# Sequence edits to a minibinder for a DUF2507 domain-containing protein

The target is a DUF2507 domain-containing protein from Planococcaceae.

Target sequence: MSQELTQNVSAFGYELIRDHILSSILGKNEEDILYWAGKELARKFPATTIEEVLQFFADASWGILTLDKQSKDEAFFTLSGAEDLLHITHRCFRLEAGFLAEQHQNMSGLLTECLDDKHERKNSVTFHVKWDLKDPIER

Starting binder: MKRRFRSLPKWQRRQYLRGLEIIKDLEERKEEVKKNNPNAEGKIEVAILSAIIEFVKEQLEYDYLN

In silico complex, binder last:
């Protein structure tokens, strides 16, 4: 039948690189290094709107990212998708967290960080993006 | 140069210090590999560690010391 499916990157191939090879190379520092790598990636692929960030997640096969809630100094996102793509039990999502933090920081000009929280039973990850509204006090 | 740490938020200062610790740990690992595995596989590991060290240094400079 059709062989055009060989054009797609398999979930297992991505898993091998992301969750086994890269994780082994980075070792105990994986979380910190991936967070910084996510920021670097955002600088290479800058977004100007939240919608572009959501589209990047889909285009990169990171999963379906949705904005759940946003306030003046924080936002919450949920990442969901197929189990074989998320591989949530083993995957370090600091990469995605760093990407989100840097994208928001670039769009807002405000110091931003992001924490990830895995929800294994729901096969999802929640990202808590938080930024600093504080201006320098001139007085 | 002296005002860099003073202008960083507390959490960014923690991340900067963590990055310096990572660099130190990776430099030590690199020396262990040179001593214990002076073969082709060890040379590849040294090159990988060197690249990671440089990457971390660049991120610390960009994110915390600019």
């Amino acid at each position: 039948m059709s062989q055009e499916l060989t054009q797609n990157v398999s979930a297992f191939g991505y898993e091998l690189i992301r969750d086994h090879i890269l994780s082994s190379i980075l070792g105990k520092n994986e979380e910190d290094i991936l967070y910084w790598a996510g920021k670097e990636l955002a600088r290479k692929f800058p977004a100007t709107t939240i919608e572009e960030v959501l589209q990047f997640f889909a285009d990169a096969s990171w999963g379906i990212l949705t904005l759940d809630k946003q306030s003046k100094d924080e936002a919450f996102f949920t990442l969901s998708g197929a189990e074989d793509l998320l591989h949530i039990t083993h995957r370090c999502f600091r990469l995605e967290a760093g990407f989100l933090a840097e994208q928001h920081q670039n769009m807002s000009g405000l110091l931003t960080e992001c924490l990830d929280d895995k929800h294994e039973r729901k096969n999802s990850v929640t990202f808590h993006v938080k930024w600093d509204l504080k201006d320098p006090i001139e007085r | 140069m002296k005002r860099r740490f003073r202008s960083l938020p507390k959490w960014q200062r923690r991340q900067y210090l963590r990055g310096l610790e990572i660099i130190k740990d990776l430099e030590e690992r690199k020396e262990e590999v040179k001593k214990n595995n002076p073969n082709a596989e060890g040379k590849i590991e040294v090159a990988i560690l060197s690249a990671i060290i440089e990457f971390v240094k660049e991120q610390l400079e960009y994110d915390y010391l600019n």

All structures and outcomes described here are predicted by a model, and none is measured by experiment.

## The two binder helices

The first variant changes P to L at position 9 and R to H at position 18, both in the binder's first helix. Predicted binding is essentially unchanged, and the starting sequence remains the working design. P9 rests against target L111, which L9 only grazes. H18 hydrogen-bonds to target D32 but lacks the arginine's salt bridge to that residue and its hydrogen bond to target N29. New packing of binder W11 against target L115 and binder Q12 against target E113 may offset these losses.

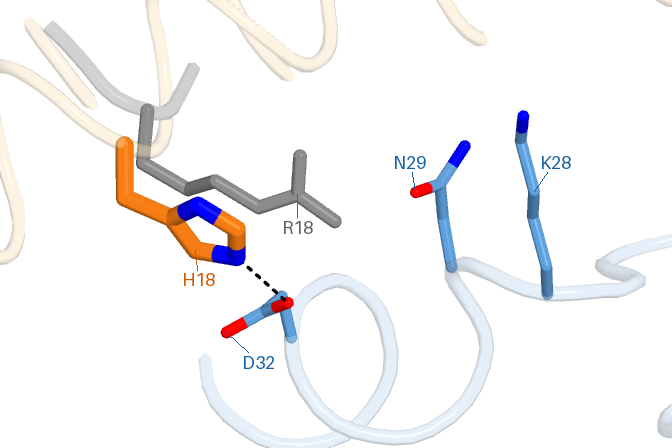
R to H at position 18, with the old side chain in gray, the new one in orange, and target K28, N29 and D32 in blue. These views use one predicted model apiece and draw its polar contacts as dashes; the text goes by what most predictions agree on, which may be fewer bonds.

In the second helix, changing Q to Y at position 59 and Y to S at position 62 is predicted to destabilize the complex. In the working design, Q59 lies against target W36 and hydrogen-bonds to target R43, while Y62 packs against the same arginine. The variant cannot be placed reliably on the target, so its contacts offer no explanation, and it is set aside.

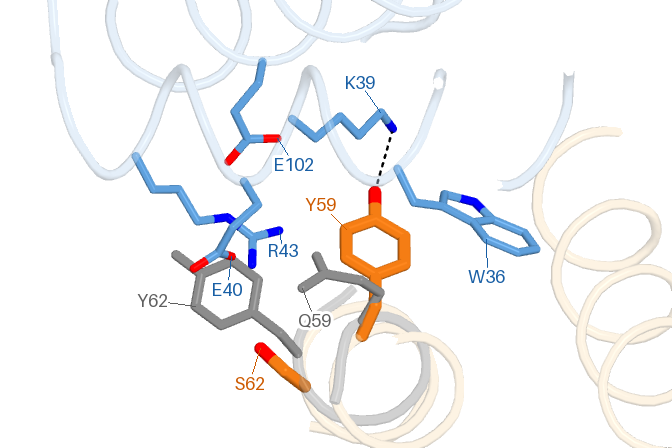
Q to Y at position 59 and Y to S at position 62, with target W36, K39, E40, R43 and E102.

With P to K at position 9 and Y to I at position 62, predicted binding is much stronger, and this variant becomes the working design. The contacts do not account for the gain: K9 gives up the proline's packing on target L111 without finding a steady partner, and I62 meets target R43 as the tyrosine does. Removing proline may relax the backbone near the start of the first helix, but the earlier variant with leucine there shows no net benefit, and neither edit can be credited alone.

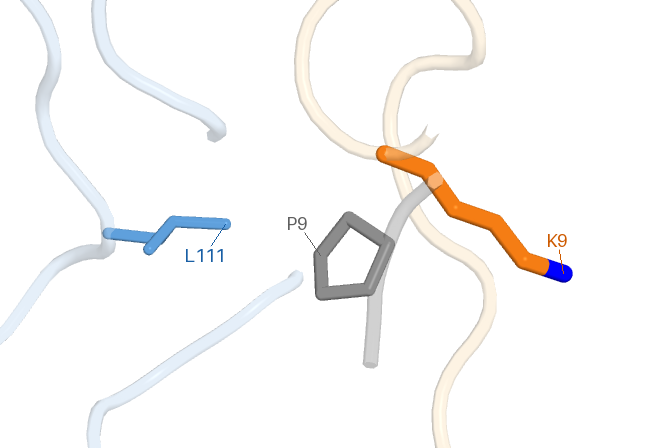
P to K at position 9, beside target L111.

The next variant changes E to D at position 32, in the first helix, and D to N at position 63, in the second. It is predicted to stabilize the complex, and both edits join the working design. Binder position 32 has no steady target contact in either form. D63 makes a salt bridge with target R43, but it also sits near the negative charge of target E102. Neutral N63 holds R43 through a hydrogen bond, and binder Q59 gains a hydrogen bond to target E40. Relief of charge repulsion is a plausible cause, although the edit at position 63 is not tested alone.

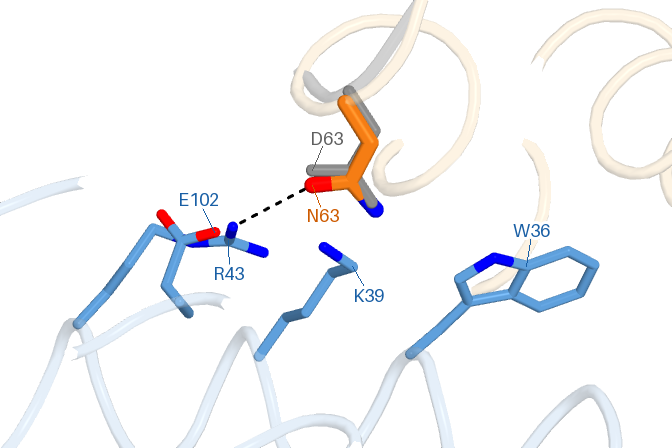
D to N at position 63, with target W36, K39, R43 and E102.

## The N-terminal loop and the helical contacts

Changing L to W at position 8 and D to I at position 25, both in the first helix, is expected to hurt binding greatly, and neither edit is kept. L8 fits against target E113, K130, W131 and D132, whereas the bulkier W8 retains only E113 and K130. I25 still reaches target K28 but cannot form the aspartate's salt bridge. Poorer fit, the lost charge pair or both could be responsible.

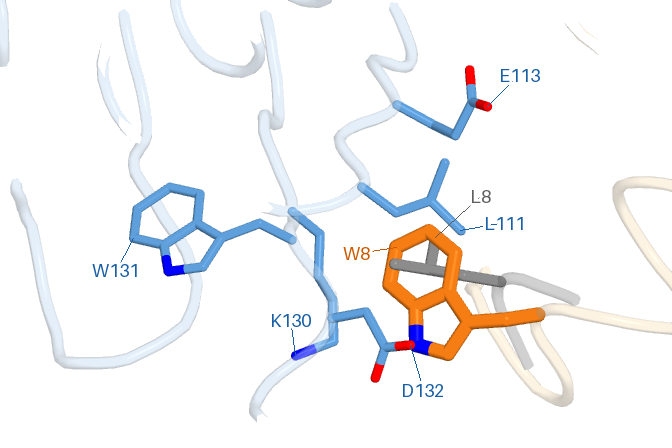
L to W at position 8, with target L111, E113, K130, W131 and D132.

In the same helix, R to H at position 18 together with L to F at position 26 gives weaker predicted binding, so the working design stands. F26 packs against target N29 and I33, where leucine only brushes N29. H18 contacts and hydrogen-bonds to target D32, but again loses the salt bridge and the hydrogen bond to N29. A shorter, mostly neutral histidine may suit this acidic site less well. However, the same edit occurs in the first variant without net cost, so the phenylalanine may also contribute.

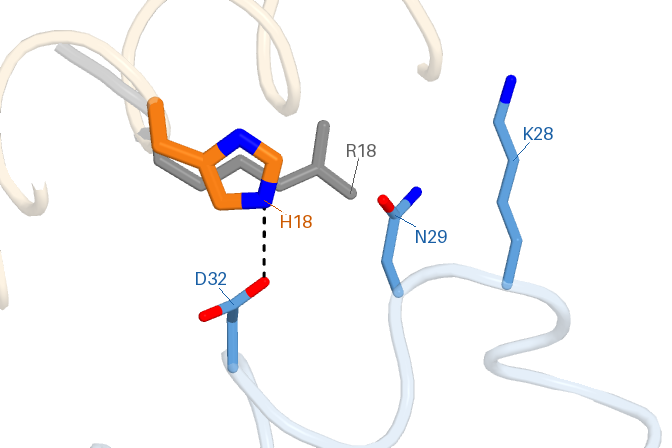
R to H at position 18, near target K28, N29 and D32.

A variant with F to Y at position 5, in the N-terminal loop, and N to W at position 63 is predicted to destabilize the complex severely and is dropped. F5 lies across target strand residues E113, C114, L115 and K130, while Y5, differing only by a hydroxyl, has no steady contact. W63 packs against target W36 and K39 in place of the hydrogen bond to R43. Binder W11 gains a hydrogen bond to target E113, but binder Q12 and Q59 lose theirs to target E113 and E40, and binder L60 leaves W36. The disturbance thus appears to spread beyond the edited sites.

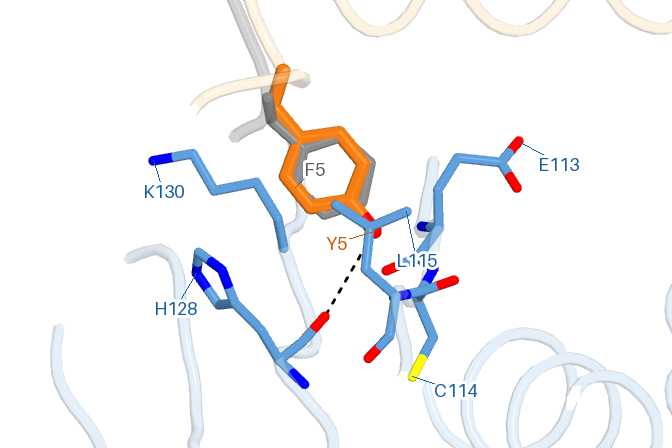
F to Y at position 5, with target E113, C114, L115, H128 and K130.

Changing F to M at position 5 and L to N at position 26 is expected to hurt, and the pair is not carried forward. M5 keeps target L115 and K130 but loses E113 and C114, suggesting that a flexible chain covers this surface less well than a flat ring. N26, like leucine, only skims target N29, although binder V56 also loses its packing against target I33.

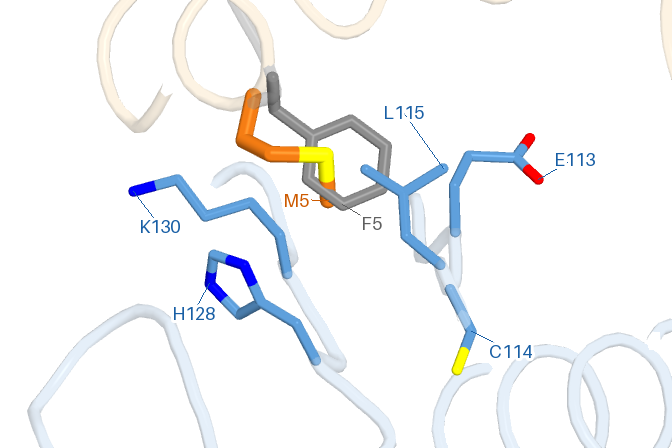
F to M at position 5, with target E113, C114, L115, H128 and K130.

The combination of R to D at position 4, in the loop, and I to L at position 48, in the second helix, leaves predicted binding about level and is not adopted. R4 and I48 make only glancing contact with target L115 and I25, respectively, and their replacements have no steady partners. Such marginal involvement may explain why even a charge reversal is tolerated.

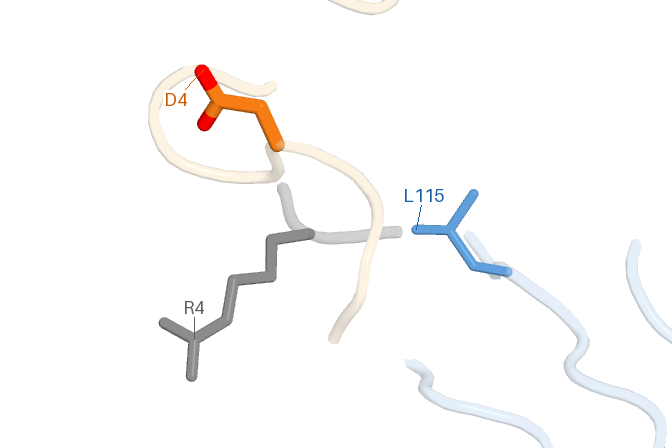
R to D at position 4, beside target L115.

Two loop edits, K to R at position 2 and N to T at position 39, are expected neither to help nor to hurt, and the working design stays as it is. R2 loses the lysine's faint contact with target D117, and binder position 39 has no lasting contact before or after. Neither site appears to contribute much to the interface.

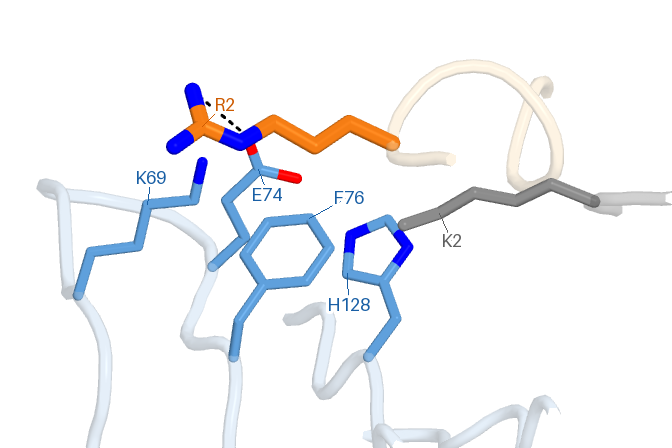
K to R at position 2, with the old binder overlaid on the new pose and target K69, E74, F76 and H128 shown.

## The surface around target W36 and the target strands

When K changes to Y at position 9 and V to L at position 56, predicted binding is weaker, and the variant is discarded. In the current working design, K9 forms a salt bridge with target D135, whereas Y9 finds no steady partner. In the second helix, V56 touches both target I33 and W36. L56 keeps only W36, and neighbouring binder F55 also loses I33. The longer side chain may upset a close fit, though its effect cannot be separated from that of the lost charge.

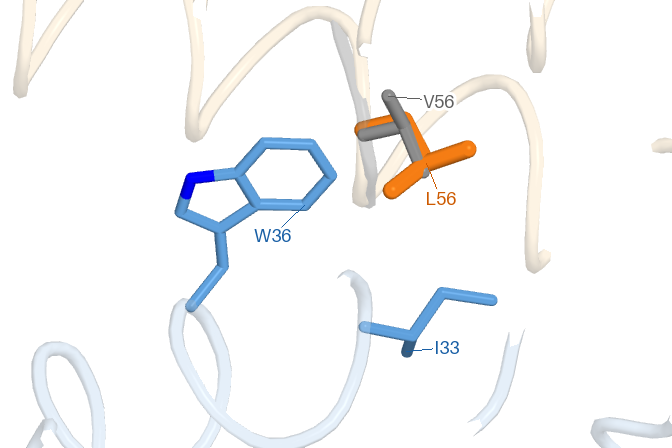
V to L at position 56, with target I33 and W36.

Changing V to I at position 56 and Q to I at position 59 makes predicted binding far weaker, and neither isoleucine is retained. I56 preserves the valine's contacts with target I33 and W36. I59 packs against target W36 and E40, but its hydrocarbon side chain cannot make the glutamine's hydrogen bonds to E40 and R43. Depriving those charged residues of a polar partner is the more visible explanation, although extra bulk at position 56 could also matter.

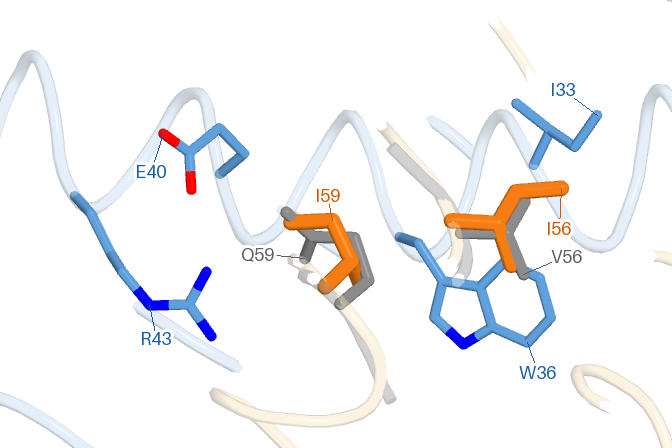
Q to I at position 59 and V to I at position 56, with target I33, W36, E40 and R43.

In the N-terminal loop, R to L at position 3 and F to N at position 5 have little net effect on predicted stability, and the working design is unchanged. N5 leaves the phenylalanine's site and makes only light contacts, including with target K130, W131 and D132. Meanwhile L3, replacing an arginine that scarcely reaches target L115, takes over the packing against E113, C114, L115 and K130. This apparent compensation suggests that covering the patch with a hydrophobic group matters more than which loop position supplies it.

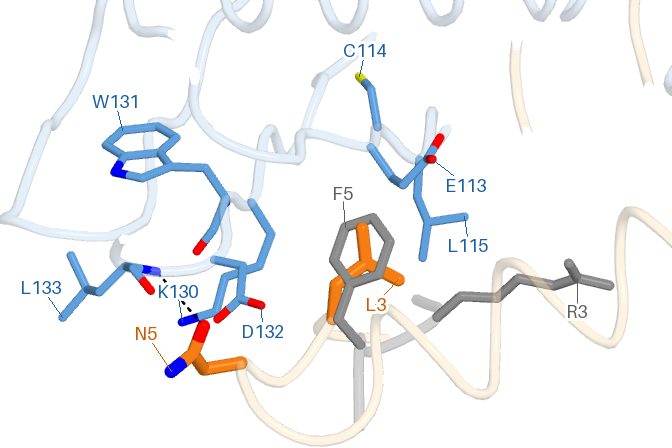
F to N at position 5 and R to L at position 3, with the old binder overlaid on the new pose near target E113, C114, L115, K130, W131 and D132.

The second-helix edits Q to M at position 59 and L to F at position 60 are predicted to destabilize the complex strongly and are not kept. M59 packs against target W36 and E40 but, like isoleucine, lacks the hydrogen bonds to E40 and R43. F60 loses the leucine's contact with W36, and that tryptophan also loses packing from binder F55 and a hydrogen bond from binder Y64. Farther away, binder L8 parts from target K130. The pair seems to loosen both the polar and the nonpolar contacts around W36.

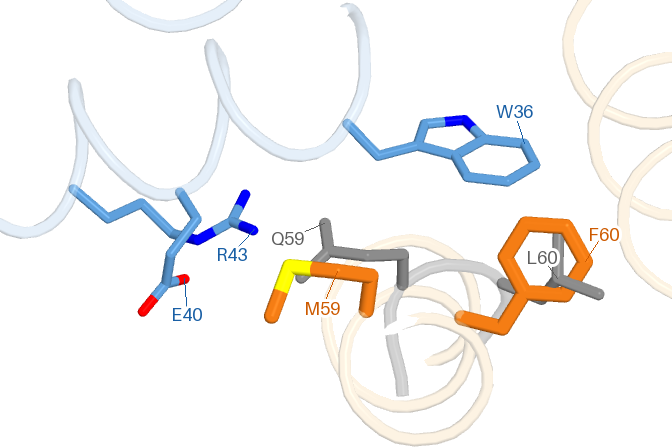
Q to M at position 59 and L to F at position 60, with target W36, E40 and R43.

Pairing R to L at position 3 with I to L at position 48 yields about the same predicted binding, so the working design holds. With binder F5 still present, L3 settles against target L115 and H128 and makes a backbone hydrogen bond to H128. L48 packs more fully against target I25, and binder K9 gains contact with target L111, while binder Y64 loses its packing on target W36. Added contact at the margins evidently need not improve the prediction.

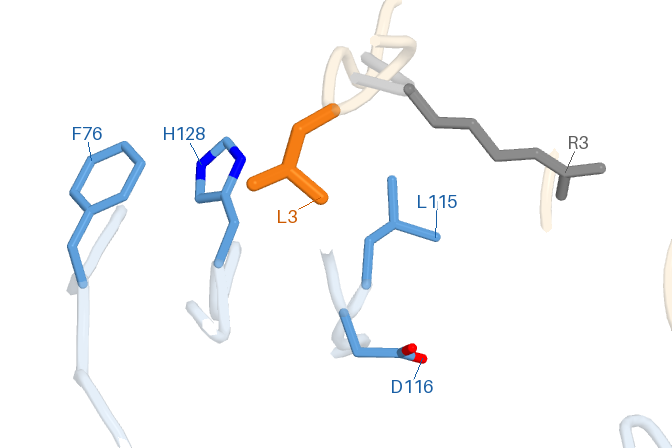
R to L at position 3, with target F76, L115, D116 and H128.

With L to R at position 8 and F to Y at position 55, one in each helix, predicted binding is much weaker, and the variant is rejected. R8 abandons the leucine's site on target E113, K130, W131 and D132 and lies against D135. Y55 keeps target I33 and gains packing and a hydrogen bond with E40, but loses W36 and A37. Binder F5 also slips off target C114 and L115, and binder R18 loses its hydrogen bond to target N29. Both edits add polarity where a nonpolar side chain is well packed, which probably costs more than the new contacts return.

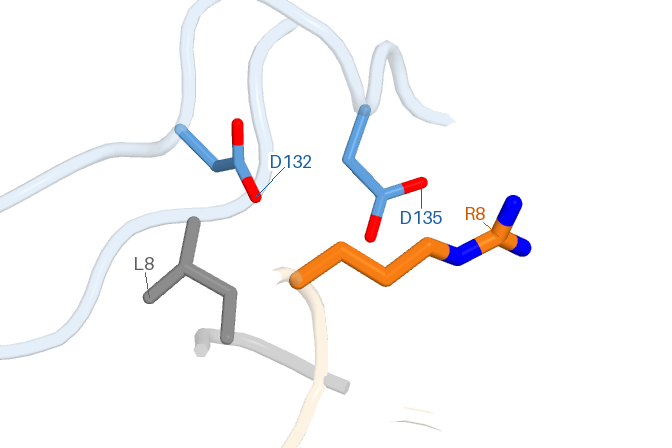
L to R at position 8, with the old binder overlaid on the new pose beside target D132 and D135.

## The first helix and the binder's N-terminus

Changing W to E at position 11 and Q to K at position 12 makes no clear difference to predicted binding, and the edits are not taken up. W11 contacts target Y35, E113 and L115, of which E11 keeps only E113. K12 stays against target L111 but loses the glutamine's packing and hydrogen bond with E113. Binder Q15 forms a new hydrogen bond to E113, which may compensate in part, while binder Y64 loses packing on target W36. Positions 11 and 12 appear more tolerant than their contacts would suggest.

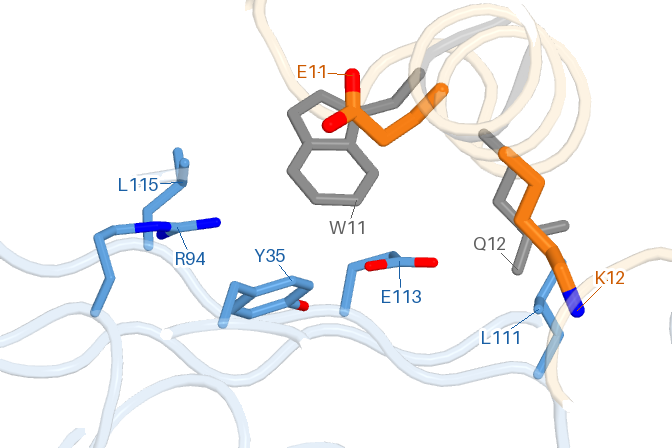
W to E at position 11 and Q to K at position 12, with target Y35, R94, L111, E113 and L115.

A variant with M to H at position 1 and K to E at position 34 is predicted to leave stability about where it is, and it does not replace the working design. M1 only grazes target D117, and H1 has no steady contact. Binder position 34, in the first helix, has no steady partner with either charge, which is consistent with the neutral outcome.

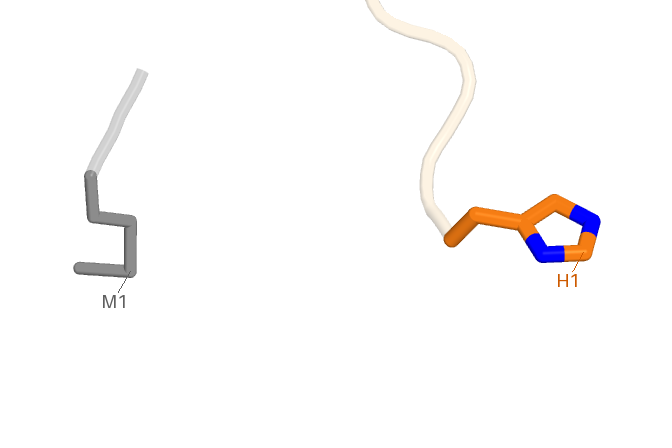
M to H at position 1, with the old binder overlaid on the new pose and no target residue close enough to show.

## The interface as a whole

The best design overall carries P to K at position 9, E to D at position 32, Y to I at position 62 and D to N at position 63. Its predicted binding is much stronger than that of the starting binder, and its interface is modelled with confidence.

Final binder: MKRRFRSLKKWQRRQYLRGLEIIKDLEERKEDVKKNNPNAEGKIEVAILSAIIEFVKEQLEINYLN

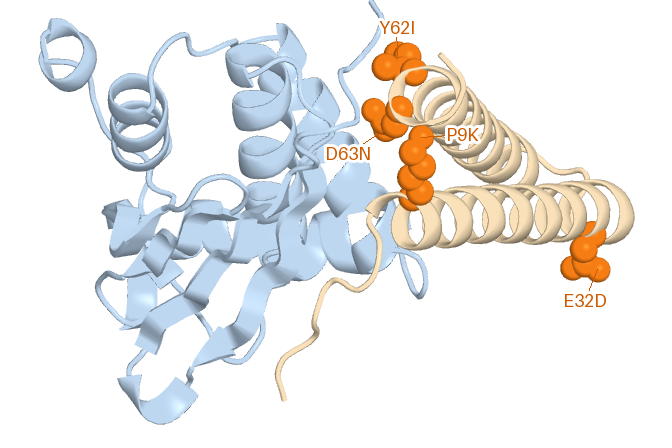
The whole final complex, with the target in pale blue, the binder in pale orange and the side chains that differ from the start as orange spheres.

The predictions favor a binder that fits closely around target I33, W36 and A37, using nonpolar F55, V56 and L60, with Y64 adding a hydrogen bond to W36. Beside this cluster they favor neutral amides: Q59 to hydrogen-bond with target E40 and R43, and N63 to engage R43 without placing a negative charge near target E102. Binder I62 packs against the same arginine.

On the target strands around E113, L115 and K130, the predictions favor hydrophobic cover from binder L8 and F5, although a leucine at position 3 can apparently stand in for the phenylalanine. Complementary charges accompany this packing, with binder K9, R18 and D25 paired to target D135, D32 and K28, respectively.

Because every variant carries two edits, the cautions for single positions are inferences. The predictions argue against replacing the amide at position 59 with a hydrophobic side chain, enlarging positions 8, 56, 60 or 63, adding polarity at positions 8 or 55, removing the acid at position 25, and leaving the strand patch uncovered. The edits tried at binder positions 1, 2, 4, 11, 12, 34, 39 and 48 make little net difference to predicted binding.